Scientist: The target is methylated-DNA--protein-cysteine methyltransferase from Methanocaldococcus jannaschii.

Target sequence: MIIQIEEYFIGMIFKGNQLVRNTIPLRREEIFNFMDGEVVSNPEDEHLKVAEIILKLYFAEIDDKKVRELISYKLEVPEFTKKVLDIVKDIEFGKTLTYGDIAKKLNTSPRAVGMALKRNPLPLIIPCHRVVAKNSLGGYSYGLDKKKFILERERLNMVSFKFNKVY

Starting nanobody, numbered sequentially: QVQLQESGGGLVQAGGSLRLSCTTSGFAFEISDLSWFRQAPGEEREFVGAIDGIGGRTDYADSVEGRFTISRDNAKNTFYLQMNSLKTEDTAVYYCARLRFVGRSYRNPGNYDVWGQGTQVTVSS

This is the structural model for those sequences.
């Protein structure tokens, strides 16, 4: 299903009450490149809640750890991908790790880590955007402009933007 | 249907206390960002304070910080403004409101999409 909140479109797939796949918030011209479906005009309260949470995550206005306590989700991925994403869950808000840092923890290559991260079905909820290359942003399925936007807001919005406080 | 309803206003002496309630319906209360504003006759609506949804963090206007406290009760879909050490300058109609879109400042009343009807608070000397 796709839910619109102002100019943003959020794609979600549920199995029963469990979220199994989502997009980041995207523009109308982008959303159908990542998820097929109809825009729901009168979403159920539980689906609207999840879409609003994903939008708040994109703007770095809530902590992903709290979100994982509030929504019902299921991570359906291969075992290696699950090990990578379990490490990613522990990356603190506003912090990063490198592909190499994760690769060392799992006795694997940075390339294998990168391929596993492309399989993340729950972007923002599982913060794969916090994994960067040593000297660059690395990759991101939604594009590096969106990765940069999310990371910059995480550094700012924990403290300042929404509360109109500047450091 | 989205609704906000203020209650608990009244007449109180300076130095006194009052607790306002905002009862809500028709939206996901526990994740919504909510604020109190006030308006004295002939004045613009003034930001009083805000509470974010999931984080429960609060922000206050300088004029009320240390005297006013916002809290929420997710089980009752209700949030509160506890007003202590009231001054005659606190006399106003108090409104609760819901923030329209994430990534917006709490302090601009134009960023709010639903408003209550207001409750009068009068502080006598």
């Amino acid at each position: 299903m796709i839910i619109q909140i102002e100019e943003y479109f959020i794609g979600m797939i549920f199995k029963g009450n469990q979220l199994v796949r989502n997009t980041i918030p995207l523009r109308r011209e982008e959303i159908f490149n990542f998820m097929d479906g109809e825009v729901v005009s009168n979403p159920e309260d539980e689906h609207l809640k999840v879409a609003e949470i994903i939008l708040k995550l994109y703007f770095a206005e809530i902590d992903d750890k709290k979100v994982r306590e509030l929504i019902s989700y299921k991570l359906e991925v291969p075992e290696f991908t699950k090990k990578v994403l379990d490490i990613v869950k522990d990356i603190e808000f506003g912090k990063t790790l490198t592909y190499g840092d994760i690769a060392k923890k799992l006795n694997t290559s940075p390339r294998a880590v990168g391929m596993a991260l492309k399989r993340n079905p729950l972007p923002l909820i599982i913060p794969c955007h916090r994994v960067v290359a040593k000297n660059s942003l690395g990759g991101y399925s939604y594009g590096l402009d969106k990765k940069k936007f999310i990371l910059e807001r995480e550094r700012l919005n924990m403290v300042s933007f929404k509360f109109n406080k500047v450091y | 249907q989205v609704q906000l309803q203020e209650s608990g206003g009244g007449l109180v002496q300076a130095g006194g206390s009052l607790r306002l309630s905002c009862t809500t319906s028709g939206f996901a209360f526990e994740i919504s960002d909510l604020s109190w504003f006030r308006q004295a006759p002939g004045e613009e609506r003034e930001f009083v304070g805000a509470i974010d949804g999931i984080g429960g963090r609060t922000d206050y206007a300088d004029s009320v910080e240390g005297r006013f406290t916002i809290s929420r009760d997710n089980a009752k879909n209700t949030f509160y403004l506890q007003m202590n050490s009231l001054k005659t300058e606190d006399t106003a109609v108090y409104y609760c409101a819901r923030l329209r879109f994430v990534g917006r400042s709490y302090r601009n009343p134009g960023n709010y999409d639903v408003w209550g009807q207001g409750t009068q608070v009068t502080v006598s000397s």

All structures and binding outcomes here are computed predictions, not measurements.

Compare the binder mutant carrying D33E in CDR1 and F101W and V102W in CDR3 with the start: which is predicted to bind more tightly?

Colleague: The start has no reliable pose, so its contacts are unknown, but it is predicted to bind better. The mutant cannot be placed either, leaving the loss unexplained.

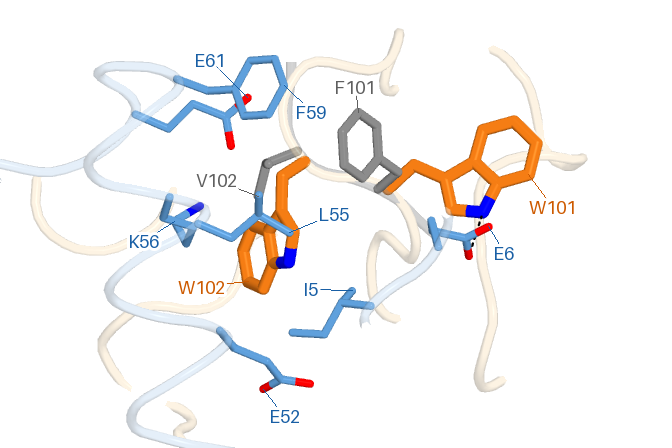
Binder V102W and F101W by target L55, K56 and F59, with old side chains gray, new ones orange and target residues blue. Here and below, any dashes link polar atoms that lie close in one sampled model; the text follows the consensus of the predictions, so the two can differ.

Scientist: Should I expect G103K, in CDR3, to leave binding intact or change it?

Colleague: Expect it to stay about the same. Neither version docks convincingly, and the start remains the working design.

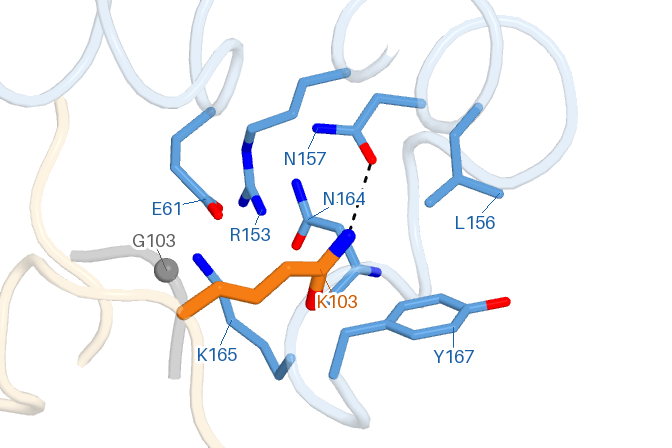
Binder G103K with target E61, R153 and L156.

Scientist: Are G55E and R57W in CDR2, with Y106Q in CDR3, worth making?

Colleague: Probably not; binding is predicted to fall. CDR2 becomes more negative, but there is no dependable pose to connect that with the loss.

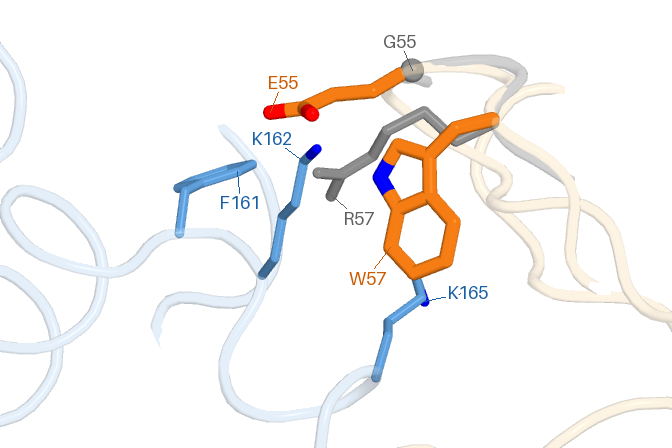
Binder R57W and G55E with target F161, K162 and K165, the old binder overlaid on the new pose.

Scientist: How do G55N, V102F and S105G, in the same two loops, change the computed affinity?

Colleague: They are predicted to lower it. The binder's placement is still uncertain, so contacts offer no explanation.

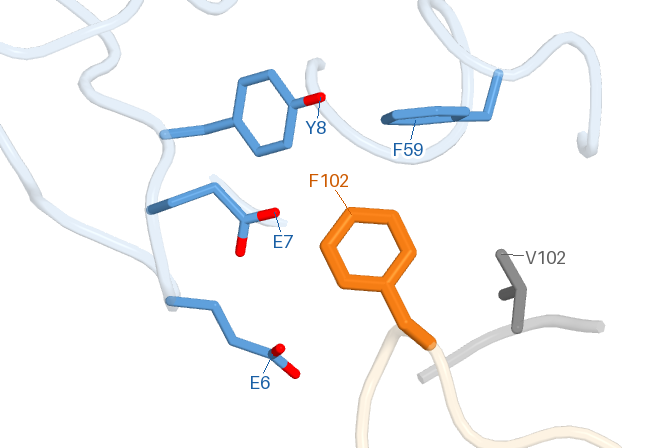
Binder V102F with target E6, Y8 and F59, the old binder overlaid on the new pose.

Scientist: Which is expected to bind more tightly, the start or a CDR3 mutant with F101N, G103N and Y106Q?

Colleague: The start, by prediction. The mutant trades two aromatic rings for polar amides, but without a settled pose I cannot say whether that matters.

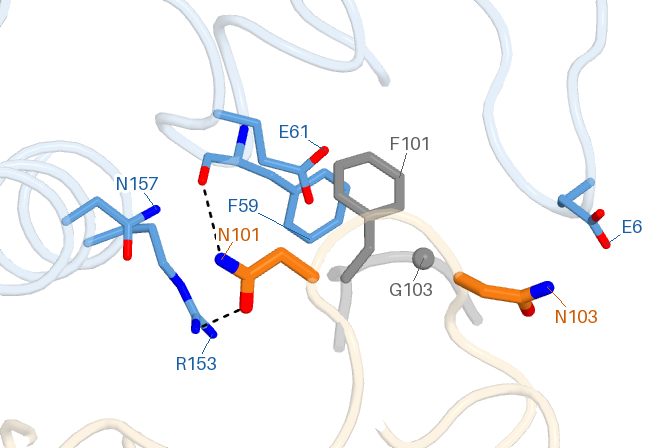
Binder F101N and G103N with target F59, E61 and R153, the old binder overlaid on the new pose.

Scientist: Should I expect E30D in CDR1 and V102G in CDR3 to change binding?

Colleague: Yes, a large improvement is predicted, and this becomes the working design. It has a defined pose: binder D30 forms a salt bridge with target K49, and the G102 backbone hydrogen-bonds to target E61 and R153. Having no side chain may let glycine bring the backbone close, though neither substitution is tested alone.

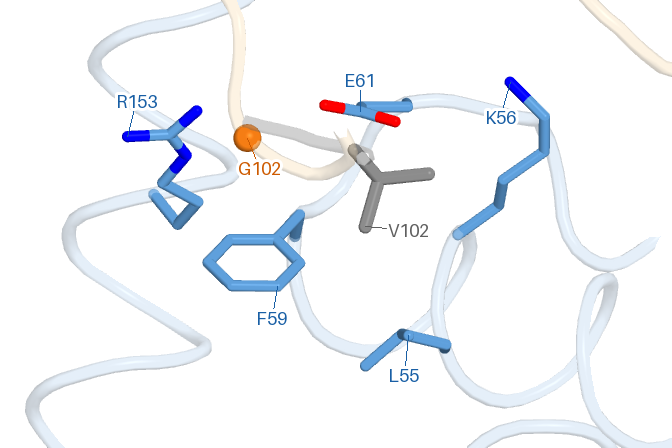
Binder V102G with target F59, E61 and R153.

Scientist: What about I31E in CDR1 with G103Q in CDR3? Worth it?

Colleague: Binder I31 rests against target K49, E52 and I53, while G103 grazes target E61, R153 and K162. Probably not; binding is predicted to fall sharply. The pose becomes unreliable, perhaps because glutamate replaces a hydrophobic contact with negative charge beside target E52. G103Q could also contribute.

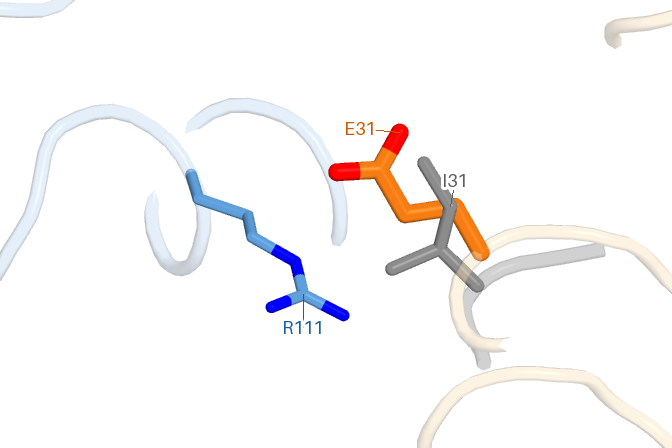
Binder I31E with target R111, the old binder overlaid on the new pose.

Scientist: How does F101P alone change the modelled affinity?

Colleague: Binder F101 nestles among target I5, E52, L55, K56 and F59, a mostly helical patch. Predicted affinity drops greatly with proline, and no trustworthy pose remains. Proline probably cannot fill the phenyl ring's space, and it may also distort the loop beside binder G102.

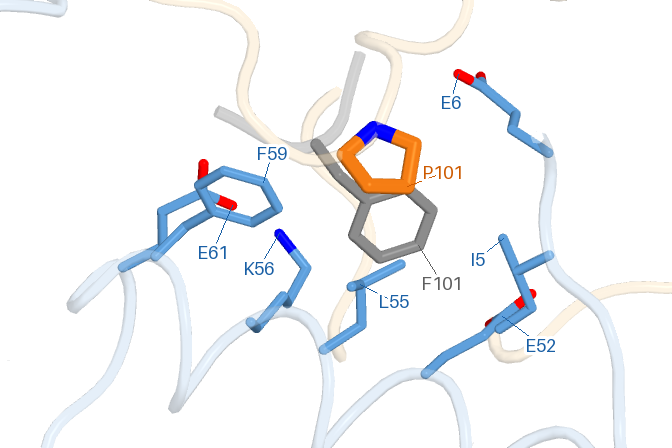
Binder F101P with target I5, L55 and F59.

Scientist: Compare the G55Y, R57G and G103A mutant with the working design: which is expected to bind more tightly?

Colleague: In CDR2, G55 has no lasting contact and R57 lies against target F163; in CDR3, G103 brushes target E61, R153 and K162. The mutant is predicted to bind better, and all three substitutions are carried forward.

Binder Y55 hydrogen-bonds to the backbone of target D63, G57 has no steady partner, and A103 skims target E61 and K162. Binder D59 and L99 also lose their packing on target F163 and K162, respectively. Tyrosine's reach to that loop may outweigh the losses, but its share is not isolated.

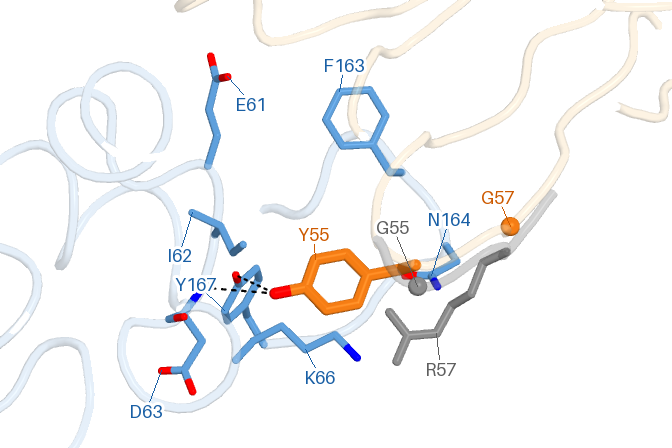
Binder G55Y and R57G with target I62, D63 and F163.

Scientist: Should I expect D33I in CDR1 and D52L in CDR2 to leave binding intact?

Colleague: Binder D33 makes a salt bridge with target K56, though close to the target's negative E61, and D52 only grazes target F163. Expect a change for the worse. Binder I33 holds no contact, while L52 packs against target V166 and Y167. Among other shifts, binder I31 leaves target K49. The new packing may not repay the lost salt bridge.

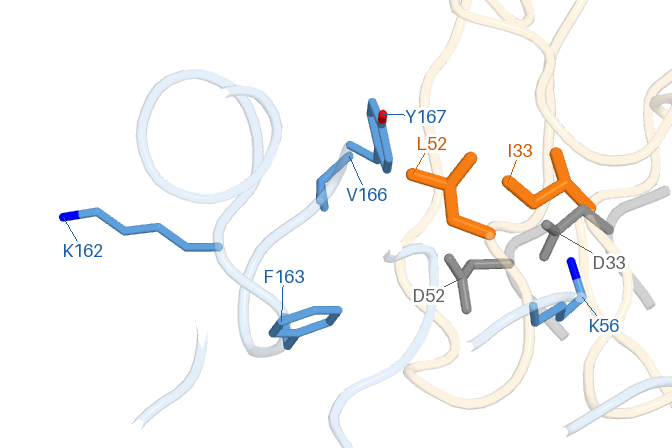
Binder D52L and D33I with target K56, V166 and Y167.

Scientist: I'm thinking about R107Y in CDR3. Worth it?

Colleague: Binder R107 has no consistent target contact. Probably, yes: a slight gain in binding is predicted, and Y107 joins the working design. The tyrosine has no steady partner either, so contacts do not explain the gain.

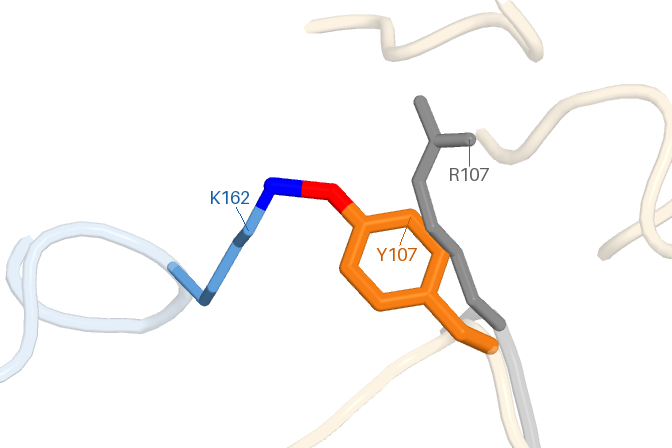
Binder R107Y with target K162.

Scientist: How do I31L, S32Y and F101N change the computed affinity?

Colleague: In CDR1, I31 sits on target K49, E52 and I53, and S32 just reaches that E52; binder F101 covers the patch around target L55 and F59. Predicted affinity is much lower.

Binder L31 keeps target K49 and I53, while Y32 hydrogen-bonds to target E52 and packs there and on K56. Binder N101 hydrogen-bonds to target E6 and K56 but packs only on L55 and F59. The binder also loses its D33 salt bridge and A28 backbone hydrogen bond. The new polar contacts seem a poor exchange for these and the ring's packing.

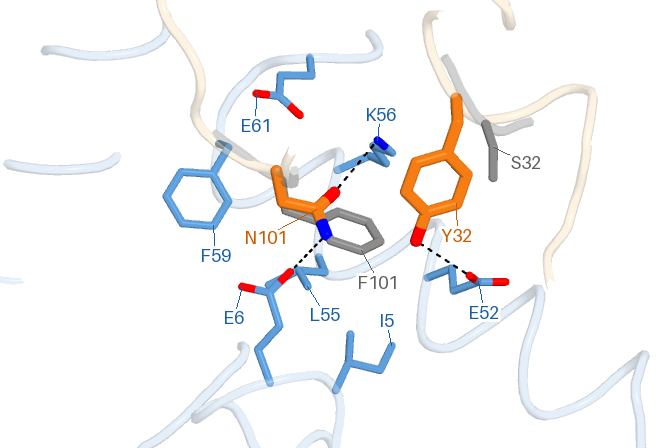
Binder F101N and S32Y with target E6, E52, K56 and F59.

Scientist: Which is predicted to bind more tightly, the working design or its I31E and Y107Q mutant?

Colleague: Binder I31 leans on target K49, E52 and I53, whereas Y107 has no regular contact. The working design is predicted to win by far. The mutant has no clear pose, like the earlier one containing I31E, which casts suspicion on the glutamate without isolating it.

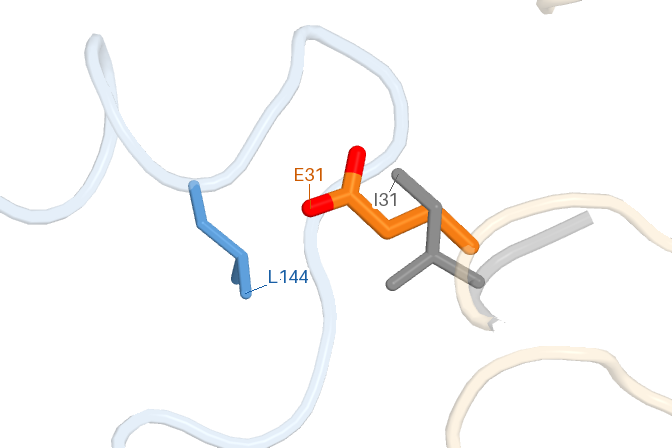
Binder I31E with target L144, the old binder overlaid on the new pose.

Scientist: Should I expect D52N in CDR2, with S105N and N111S in CDR3, to change binding?

Colleague: None of the three steadily touches the target in the working design. Expect binding to stay intact; the substitutions are not kept. Binder N52, D33 and A50 now pack against target F163, while binder I54 leaves target K56 and the Y55 hydrogen bond moves off the backbone of target D63 to its side chain. Gains and losses apparently balance.

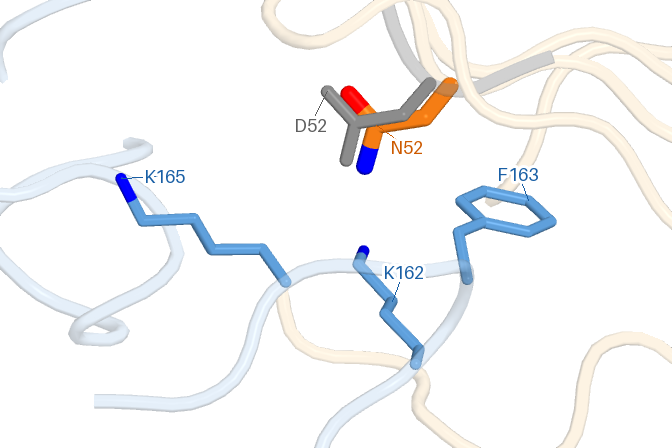
Binder D52N with target K162, F163 and K165.

Scientist: Would Y55W with G102L be worth it?

Colleague: Binder Y55 lies on target I62 and bonds to the D63 backbone, while binder G102 bonds through its backbone to target E61 and R153. Probably not; a steep fall in binding is predicted, with no credible pose. Tryptophan lacks tyrosine's hydroxyl, and leucine may crowd the backbone's approach. Crowding would fit the uncertain poses with valine, tryptophan and phenylalanine at binder position 102, though either substitution could be responsible.

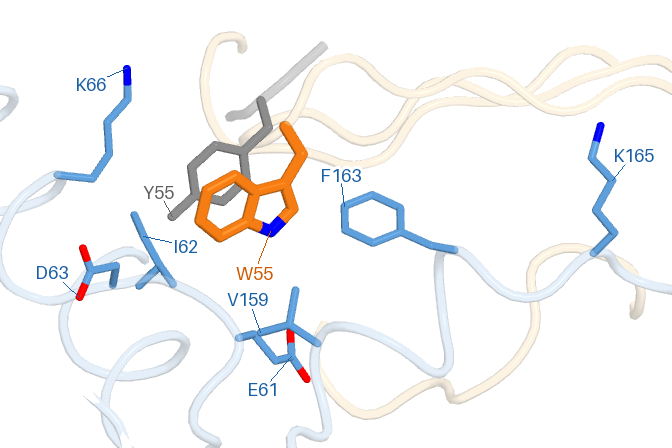
Binder Y55W with target I62, D63 and K66.

Scientist: How does F101V alone change the modelled affinity?

Colleague: The binder's ring touches target I5, E52, L55, K56 and F59. Valine is predicted to lower affinity greatly. It keeps target L55, K56 and F59 but misses I5 and E52. The pose shifts, with CDR2 meeting target Y167 and binder R104 losing its packing on target R153. Being hydrophobic seems insufficient here; size and shape probably matter too.

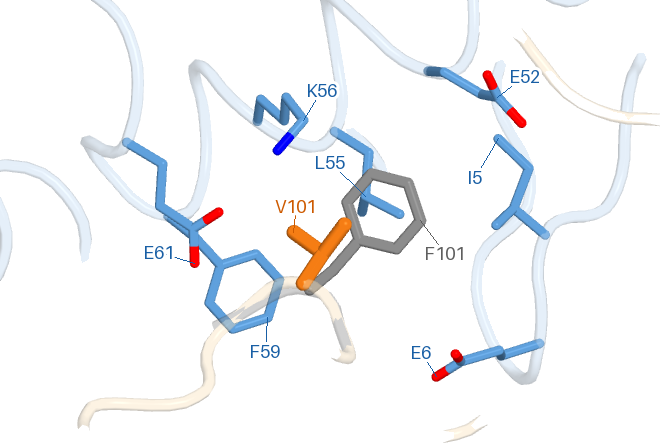
Binder F101V with target I5, E52, L55 and F59.

Scientist: Compare the I54V and R104L mutant with the working design: which is expected to bind more tightly?

Colleague: In CDR2, I54 contacts target K56, I62 and K66. In CDR3, R104 lies against target L156 and the likewise positive R153. Neither is favored; predicted binding is about equal, so the working design stays.

Binder V54 keeps target I62 and K66, and L104 meets target M158 instead. Binder Y55 and D59 gain packing on target V159 and F163, respectively. These contacts and reduced charge repulsion may offset the lost packing.

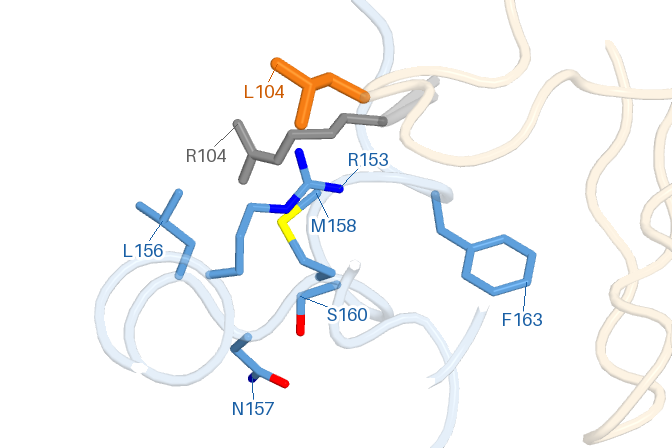
Binder R104L with target R153, L156 and M158.

Scientist: Which design is best overall?

Colleague: The one carrying E30D, G55Y, R57G, V102G, G103A and R107Y. It is predicted to bind far better than the start, with a confidently modelled interface.

Its sequence: QVQLQESGGGLVQAGGSLRLSCTTSGFAFDISDLSWFRQAPGEEREFVGAIDGIYGGTDYADSVEGRFTISRDNAKNTFYLQMNSLKTEDTAVYYCARLRFGARSYYNPGNYDVWGQGTQVTVSS

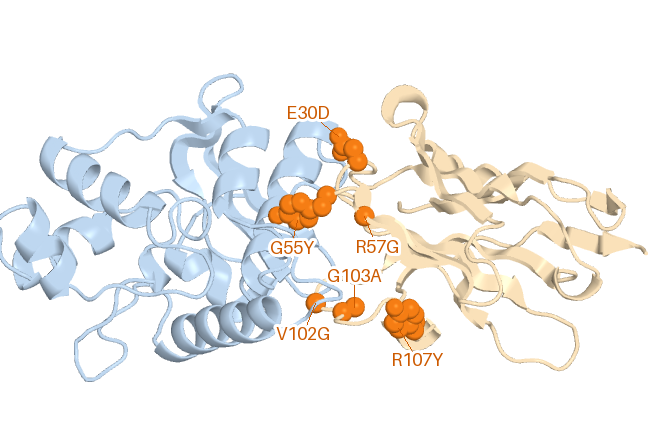
The final complex, with the target pale blue, the binder pale orange and side chains that differ from the start as orange spheres.

Scientist: What does this target want from a binder?

Colleague: Most clearly, the predictions favor phenylalanine at binder position 101, spanning target I5, E52, L55, K56 and F59. Beside it they favor glycine at 102, its backbone bonded to target E61 and R153, although that gain comes together with D30.

In CDR1 they favor a hydrophobic I31 against the target helix, flanked by short acidic side chains, D30 and D33, that pair with target K49 and K56. In CDR2 they favor a branched hydrophobic residue at 54 near target I62 and K66, and tyrosine at 55 reaching target D63. Binder positions 104, 105 and 111 appear more tolerant.

They argue against smaller residues at binder position 101 and, less certainly because those substitutions come in groups, against a side chain at 102, negative charge at 31, or giving up the salt bridge at 33.